Side-chain edits to a minibinder against a Rudanella outer membrane protein

The target was an outer membrane beta-barrel protein from Rudanella. Its site combined a largely hydrophobic face of strands, a nearby helix and loops carrying lysines and a histidine.

Target sequence: MKTYLLGLIYSLTFIVSYAQAQSPSSTRFWVSPGIGKATYPSMMIAMAIEPANTKTILSGRFSVNGEWIMHDTPGIRTAEWGLLYGRRLNNILVSAGVSYLSGAARGNYLYTDPNPYLGTGKVYEKINYKTIGIPMEVRYIAALKHVGIGLTAFGNVNTKRSFIGLNVSLYAGKMK

Starting binder, 63 residues in three helices: GFLEALARFLAAPAQLRRDNEHGPGLGEDERDEIIERALIAAFQDPNSPIFRTFRDLFRAIQQ

Modelled complex:
């Protein structure tokens, strides 16, 4: 756990150093890790560019929602790769787009392991799925020149496993 | 819970901003640079309130 947090901070520090070395420009770009919940624990990494003299946002996100620890078999999870288009309204960014989702869900109950390593010992049929979805998000960002912190309300509408969630997001890049 | 941990985390950067805002003699850019450096340093310090509350939030999410 401490290693992941230190690794995250180190990586964000590197991105800030890179952004500080750039020439003056009105174009914004940033990388944003986020952690939160969407029924299940959720992690997200997003990257964006906001071209100069526009309110346009082009972004990509990768998110994983699911059972991380102490779960029945198989663990439920959804991975999402999305490309989003959006608009900036001061500190509020609203985006939507297209995404590819891949995940695992539980099917029919099979049996209960009397000596479980995880969860209650119940074992279910594993159902893998892949689908196309509509990612959506609203970000509130409190930013300085090269770093920021914010809240992200995010979701995805699809035919297999839709979700909605909230995360706290960190930002590193050229924010202003 | 998750919301309580989230609120405690968000309070820490806000307090750091207030602690590093000084007098009307500074320009907005100078003030922002001071706050930015303090924020980056706090995230690098495992004993800072920002780092500790972020860690606690990460743990609360897993519950």
């Amino acid at each position: 756990m401490k290693t992941y947090l230190l690794g995250l901070i180190y990586s964000l520090t590197f991105i800030v150093s890179y952004a500080q070395a750039q020439s003056p420009s009105s174009t914004r770009f940033w990388v944003s890790p986020g952690i939160g919940k969407a029924t299940y624990p959720s992690m997200m990494i997003a990257m964006a560019i906001e071209p100069a003299n526009t309110k346009t946002i082009l972004s990509g996100r990768f998110s994983v929602n699911g059972e991380w620890i102490m779960h029945d078999t198989p663990g439920i999870r959804t991975a999402e790769w999305g490309l989003l288009y959006g608009r900036r309204l001061n500190n509020i960014l609203v985006s939507a787009g297209v995404s590819y989702l891949s995940g695992a869900a539980r099917g029919n109950y099979l049996y209960t392991d009397p000596n479980p390593y995880l969860g209650t010992g119940k074992v279910y049929e594993k159902i893998n799925y892949k689908t196309i979805g509509i990612p959506m998000e609203v970000r509130y960002i409190a930013a300085l020149k090269h770093v920021g912190i914010g809240l992200t309300a995010f979701g995805n509408v699809n035919t297999k496993r839709s979700f909605i969630g909230l995360n706290v997001s960190l930002y590193a890049g050229k924010m202003k | 819970g998750f919301l309580e941990a989230l609120a405690r985390f968000l309070a820490a950067p806000a307090q750091l901003r207030r602690d590093n805002e000084h007098g009307p003699g500074l320009g907005e850019d100078e003030r922002d640079e001071i706050i930015e450096r303090a924020l980056i340093a706090a995230f690098q310090d495992p004993n800072s309130p920002i780092f500790r509350t972020f860690r606690d939030l990460f743990r609360a999410i897993q519950q």

All structures and changes in binding described here came from computation, and none was checked by experiment.

In the starting model, binder helices 1 and 3 lay against target strand residues including Ile35, Ile149 and Val168, while acidic side chains on binder helix 2 faced the target loop from Leu144 to His146. Each design was built on, and compared with, the best one so far, called the current lead.

1. Arg55Gln + Leu57Trp came out far behind the starting binder in the prediction. On binder helix 3, Leu57 had rested against target Ile35 and Val168, while Arg55 only grazed target Leu5. The variant could not be placed reliably. A bulky indole may have crowded the strands, though the two edits were not tested apart.

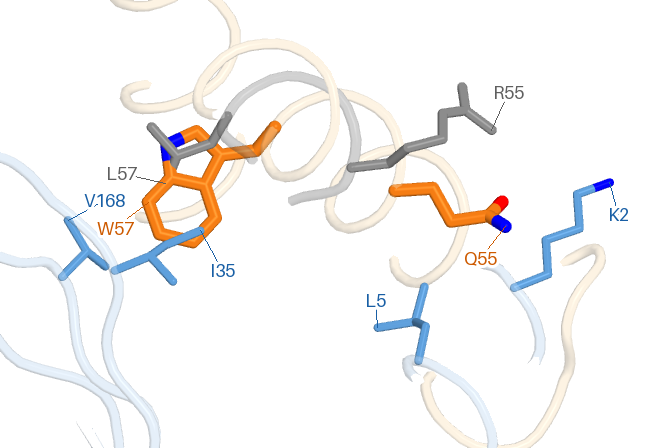
Leu57Trp and Arg55Gln, with old side chains gray, new ones orange, and target Lys2, Leu5, Ile35 and Val168 blue. Dashes in these pictures mark polar contacts in a single prediction; the text goes by what most predictions agree on, which may be fewer bonds.

2. With Ile61Phe + Gln63Ala, the modelled interaction got weaker. Ile61, near the end of binder helix 3, had touched target Ile35, Gly36, Pro41 and Trp68; phenylalanine exchanged the last two for Lys37 and Val168. The backbone of the binder's terminal Ala63 hydrogen-bonded to target Lys37, but binder Phe2, Leu57 and Gln62 all lost some packing, suggesting that the ring disturbed its neighbours.

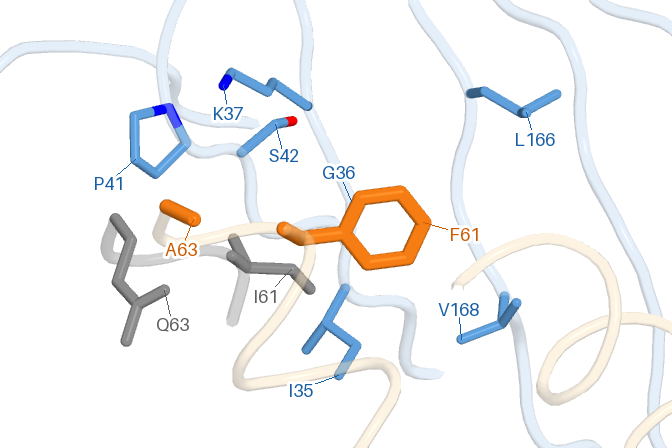
Ile61Phe and Gln63Ala beside target Ile35, Gly36, Lys37, Pro41 and Val168.

3. Ile61Gln alone was predicted to destabilize the complex greatly, and no dependable binding arrangement emerged. A flexible, polar amide probably made a poor substitute for isoleucine against target Ile35, Pro41 and Trp68, since burying an amide is costly unless it finds hydrogen-bond partners.

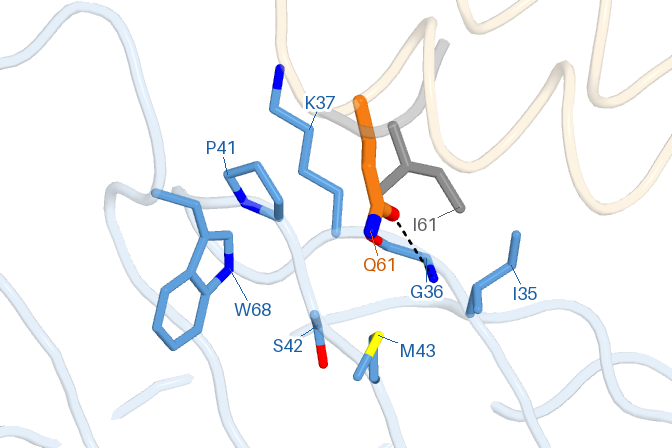
Ile61Gln with target Ile35, Gly36, Pro41 and Trp68.

4. Phe54Leu + Phe58Trp + Gln62Arg was predicted to bind far more weakly. Binder Phe54 had bridged the target helix (Leu5, Leu8) and strands (Ile35, Leu170), Phe58 had met target Met1 and Ile35, and Gln62 had leaned on target Trp68. Reshaping so much of helix 3 left the binder's position uncertain, and no single edit could be blamed.

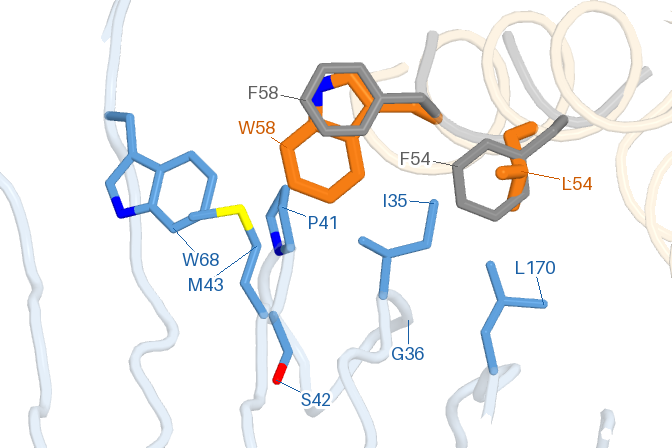
Phe54Leu and Phe58Trp near target Ile35, Trp68 and Leu170.

5. Glu33Tyr + Leu57Lys made the modelled interaction much weaker, with no trustworthy fit. The first edit removed the acid on binder helix 2 that had formed a salt bridge with target Lys145. The second put a charge where leucine had covered target Ile35 and Val168. Either change could have been costly.

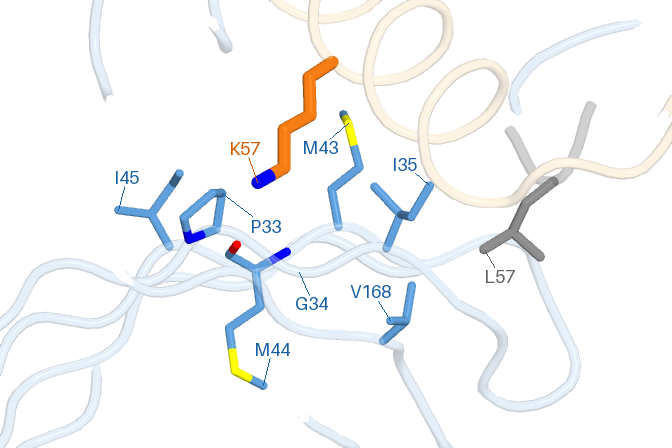
Leu57Lys, overlaid on the earlier design's pose, with target Ile35, Met43 and Val168.

6. Glu33Asp + Ile34Arg + Arg52Gln came out ahead in the prediction and became the current lead. The shorter Asp33 kept the salt bridge to target Lys145, while binder positions 34 (helix 2) and 52 (helix 3) made no lasting target contact before or after. Binder Phe2 gained target Leu166, but binder Leu10, Phe43 and Gln44 let go of target Leu151, Ile9 and Thr13, respectively. These contacts did not readily explain the gain.

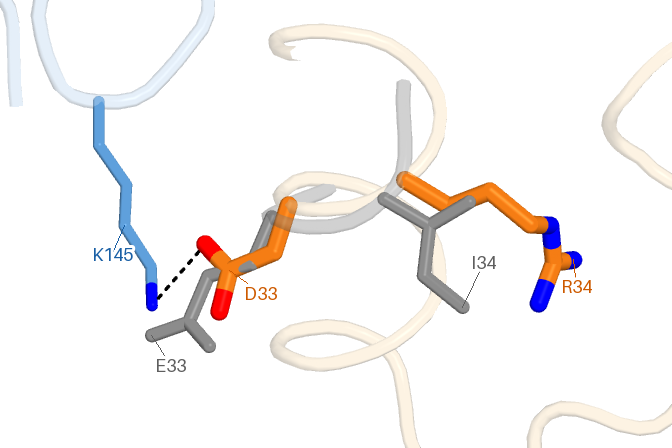
Glu33Asp and Ile34Arg with target Lys145.

7. Phe2Leu + Ile61Met fell far behind the current lead in the prediction. Phe2, at the start of binder helix 1, had covered target Gly36, Lys37 and Leu166, next to the patch held by binder Ile61. Both edits therefore altered the same end of the interface, and the model no longer settled on a convincing placement.

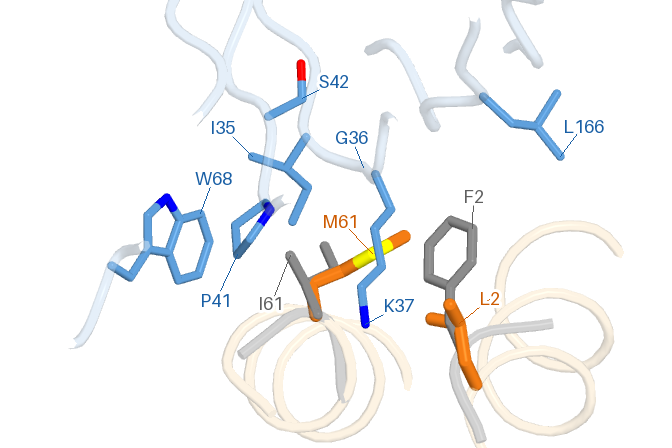
Ile61Met and Phe2Leu, superimposed on the earlier pose, with target Gly36, Lys37, Pro41 and Leu166.

8. For Asp33Trp + Glu36Thr + Ile61Phe, predicted binding was much weaker and the binder's position unresolved. Helix 2 gave up two acids: Asp33, the partner of target Lys145, and Glu36, which had nestled against target Leu144 and Val147 and hydrogen-bonded to His146. Losing them plausibly loosened the hold on that loop, although binder Phe61 may also have contributed.

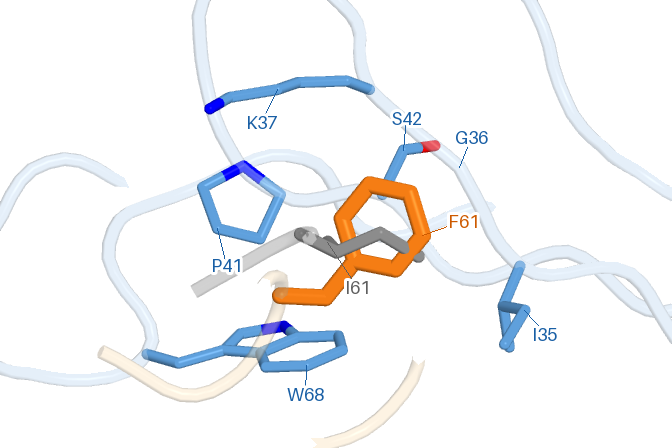
Ile61Phe, placed on the earlier pose, with target Ile35, Gly36, Pro41 and Trp68.

9. Ile61Met by itself left predicted binding about the same and was not kept. Methionine, also nonpolar, retained target Ile35, Gly36 and Pro41 and reached Met43 in place of Trp68. Binder helix 1 gained some strand contacts while losing target Leu166, and binder Phe58 and Gln62 parted from target Trp68. This tolerance pointed to Phe2Leu as the damaging edit in design 7, at least alongside methionine.

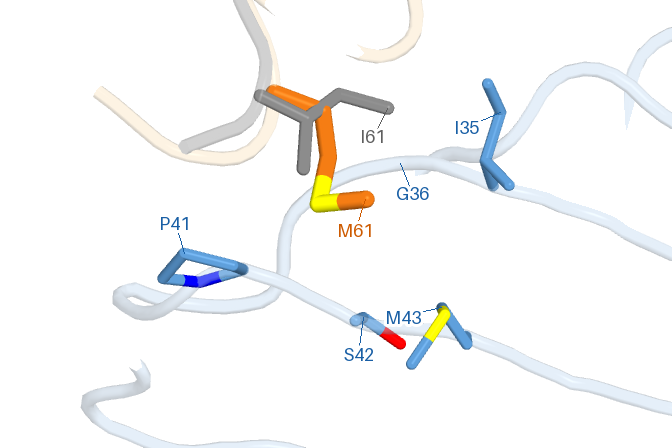
Ile61Met, with the old binder laid onto the new pose, beside target Ile35, Gly36, Pro41 and Met43.

10. Glu36Asn was predicted to destabilize the complex severely, leaving no credible docked structure. Asparagine is shorter than glutamate and uncharged, so it probably could not reproduce the hydrogen bond to target His146 while also lying along target Leu144 and Val147.

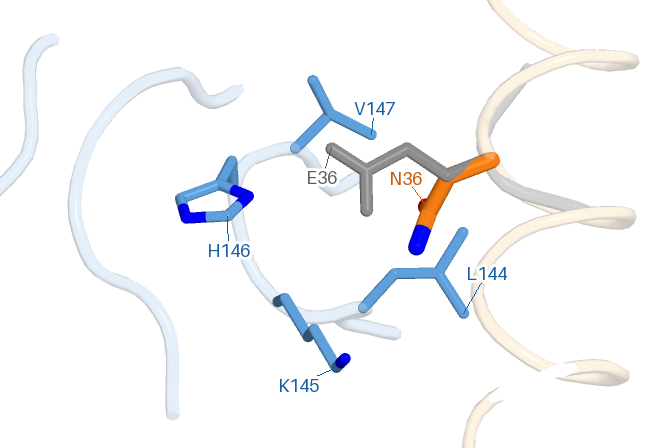
Glu36Asn, overlaid on the earlier pose, with target Leu144, Lys145, His146 and Val147.

11. The modelled interaction got far weaker with Phe2Val + Phe9Val + Phe58Trp, and its geometry became unreliable. On binder helix 1, small valines replaced rings that had covered target Gly36, Lys37, Leu166 and Val168. On helix 3, a larger ring replaced the one against target Ile35 and Trp68. Lost packing, crowding or valine's low helix propensity could each have mattered.

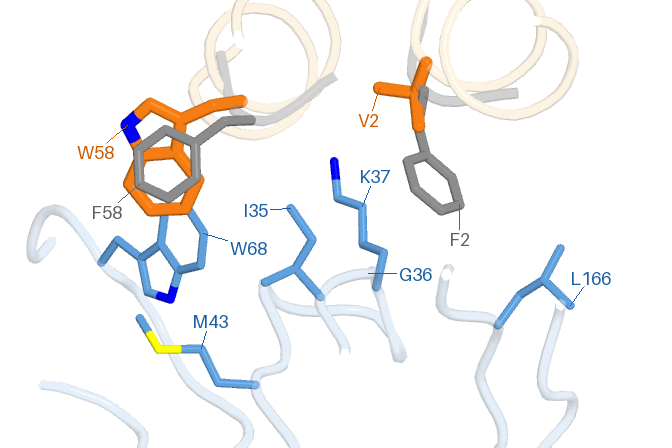
Phe58Trp and Phe2Val, set on the earlier pose, with target Ile35, Gly36, Lys37, Trp68 and Leu166.

12. Pro13Glu was predicted to bind more tightly and became the current lead. Both residues touched target Ile149, and the glutamate formed no salt bridge. Binder Phe9 and Leu10 gained target Ile149 and Leu151, and binder Glu36 hydrogen-bonded to the backbone of target Lys145, though binder Phe2 lost target Leu166. Because proline interrupts helical hydrogen bonding, its removal may have let helix 1 sit better.

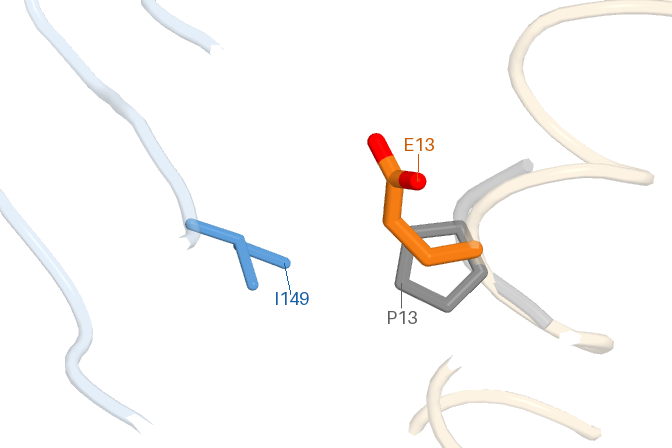
Pro13Glu, with the old binder superimposed on the new pose, beside target Ile149.

13. Leu39Phe came out far behind in the prediction. Leu39 on binder helix 2 had pressed against target Ile149, whereas phenylalanine found no stable partner. Binder Phe2, Leu10 and Phe43 also lost target Lys37, Leu151 and Ile149, respectively. The ring apparently did not fit, despite being hydrophobic, and may have shifted the helices.

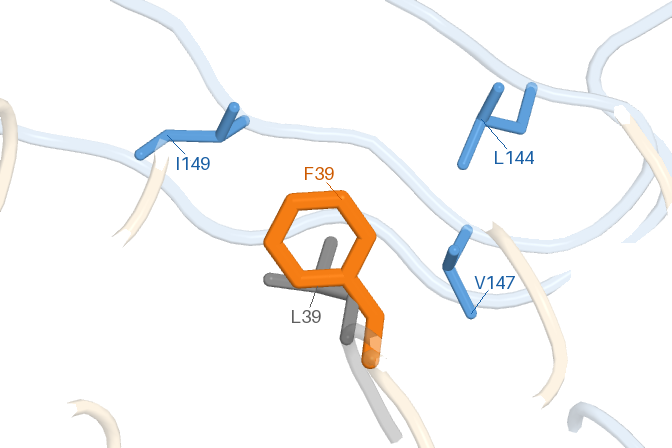
Leu39Phe with target Leu144, Val147 and Ile149.

14. Gly27Ser left the modelled interaction essentially unchanged and was not carried forward. This binder loop position made no persistent target contact as either residue, consistent with the neutral result.

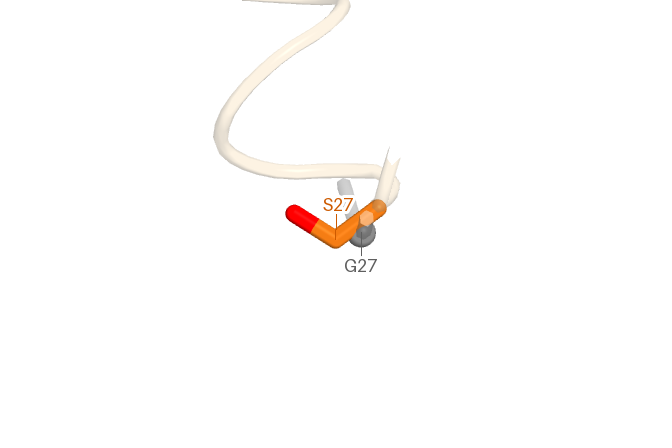
Gly27Ser, with no target residue near enough to draw.

15. Arg31Lys came out about level in the prediction, so the current lead stood. The edit preserved a positive charge at a helix 2 position that did not steadily engage the target. Binder Leu10 slipped off target Leu151 at no evident cost.

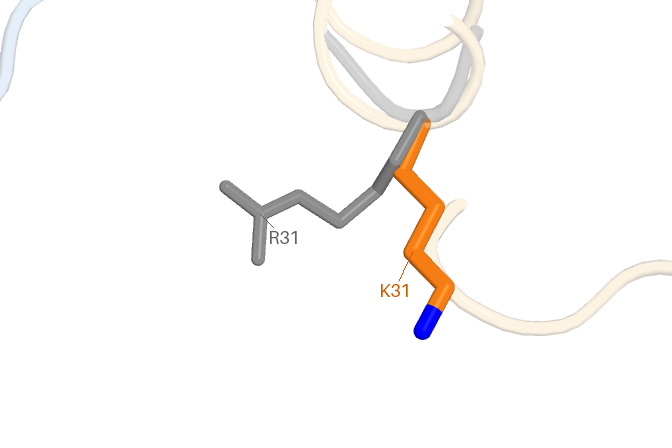
Arg31Lys, with no target residue within drawing range.

16. Glu13Ala + Ile61His was predicted to stabilize the complex and was kept. Binder Ala13 only brushed target Ile149, while His61 preserved isoleucine's contacts with target Ile35, Gly36 and Pro41. The backbone of binder Gln63 gained a hydrogen bond to target Lys37, and binder Phe43 lost target Ile149. Alanine favors helices, and histidine's compact ring may have fitted better than flexible glutamine or larger phenylalanine, but neither edit was tested alone.

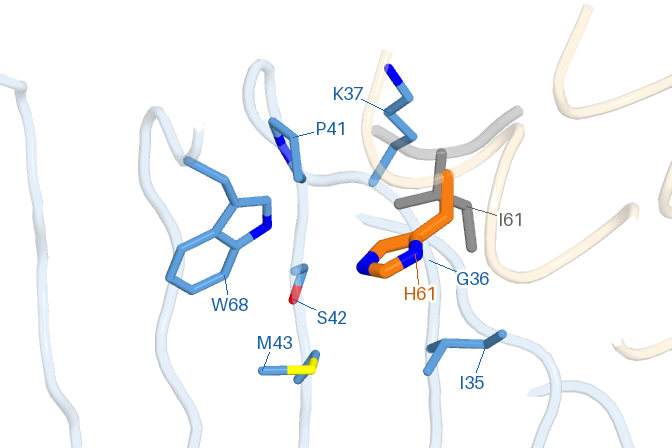
Ile61His with target Ile35, Gly36, Lys37 and Pro41.

Design 16 was the best overall, far ahead of the start in the prediction and with a confidently modelled interface. Relative to the starting binder it carried Pro13Ala + Glu33Asp + Ile34Arg + Arg52Gln + Ile61His.

Final sequence: GFLEALARFLAAAAQLRRDNEHGPGLGEDERDDRIERALIAAFQDPNSPIFQTFRDLFRAHQQ

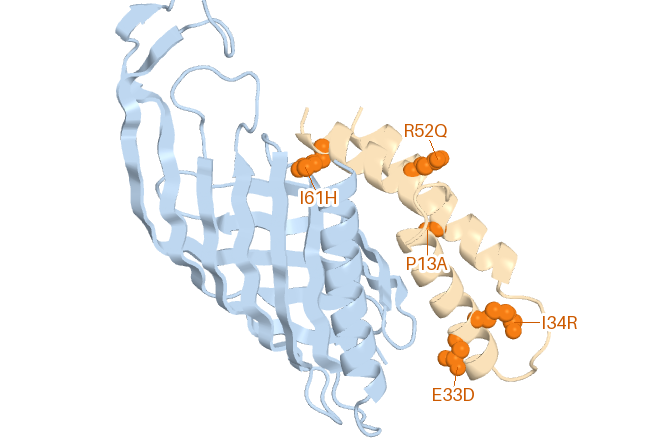
The final complex, with the target pale blue, the binder pale orange and side chains that differ from the start as orange spheres.

Against this target, the predictions favored a closely fitted hydrophobic face with an acidic edge. Binder Phe2, Leu6, Phe9, Leu39 and Leu57 covered the strands, Phe51 met the target helix, and Phe43, Phe54 and Phe58 extended the nonpolar surface. Binder Asp29, Asp32 and Asp33 paired with target Lys145 and Lys176, while binder Glu36 held the loop at target His146.

The clearest predicted preferences in the binder were glutamate over asparagine at 36, leucine over phenylalanine at 39, phenylalanine at 2 and a helix-friendly replacement for proline at 13. Position 61 accommodated isoleucine, methionine or histidine, but not glutamine, and both designs with phenylalanine there fell behind. The predictions also disfavored designs with tryptophan at 57 or 58, lysine at 57, smaller residues at 9 or 54, or an aromatic in place of the acid at 33, although those edits were seen only in combination.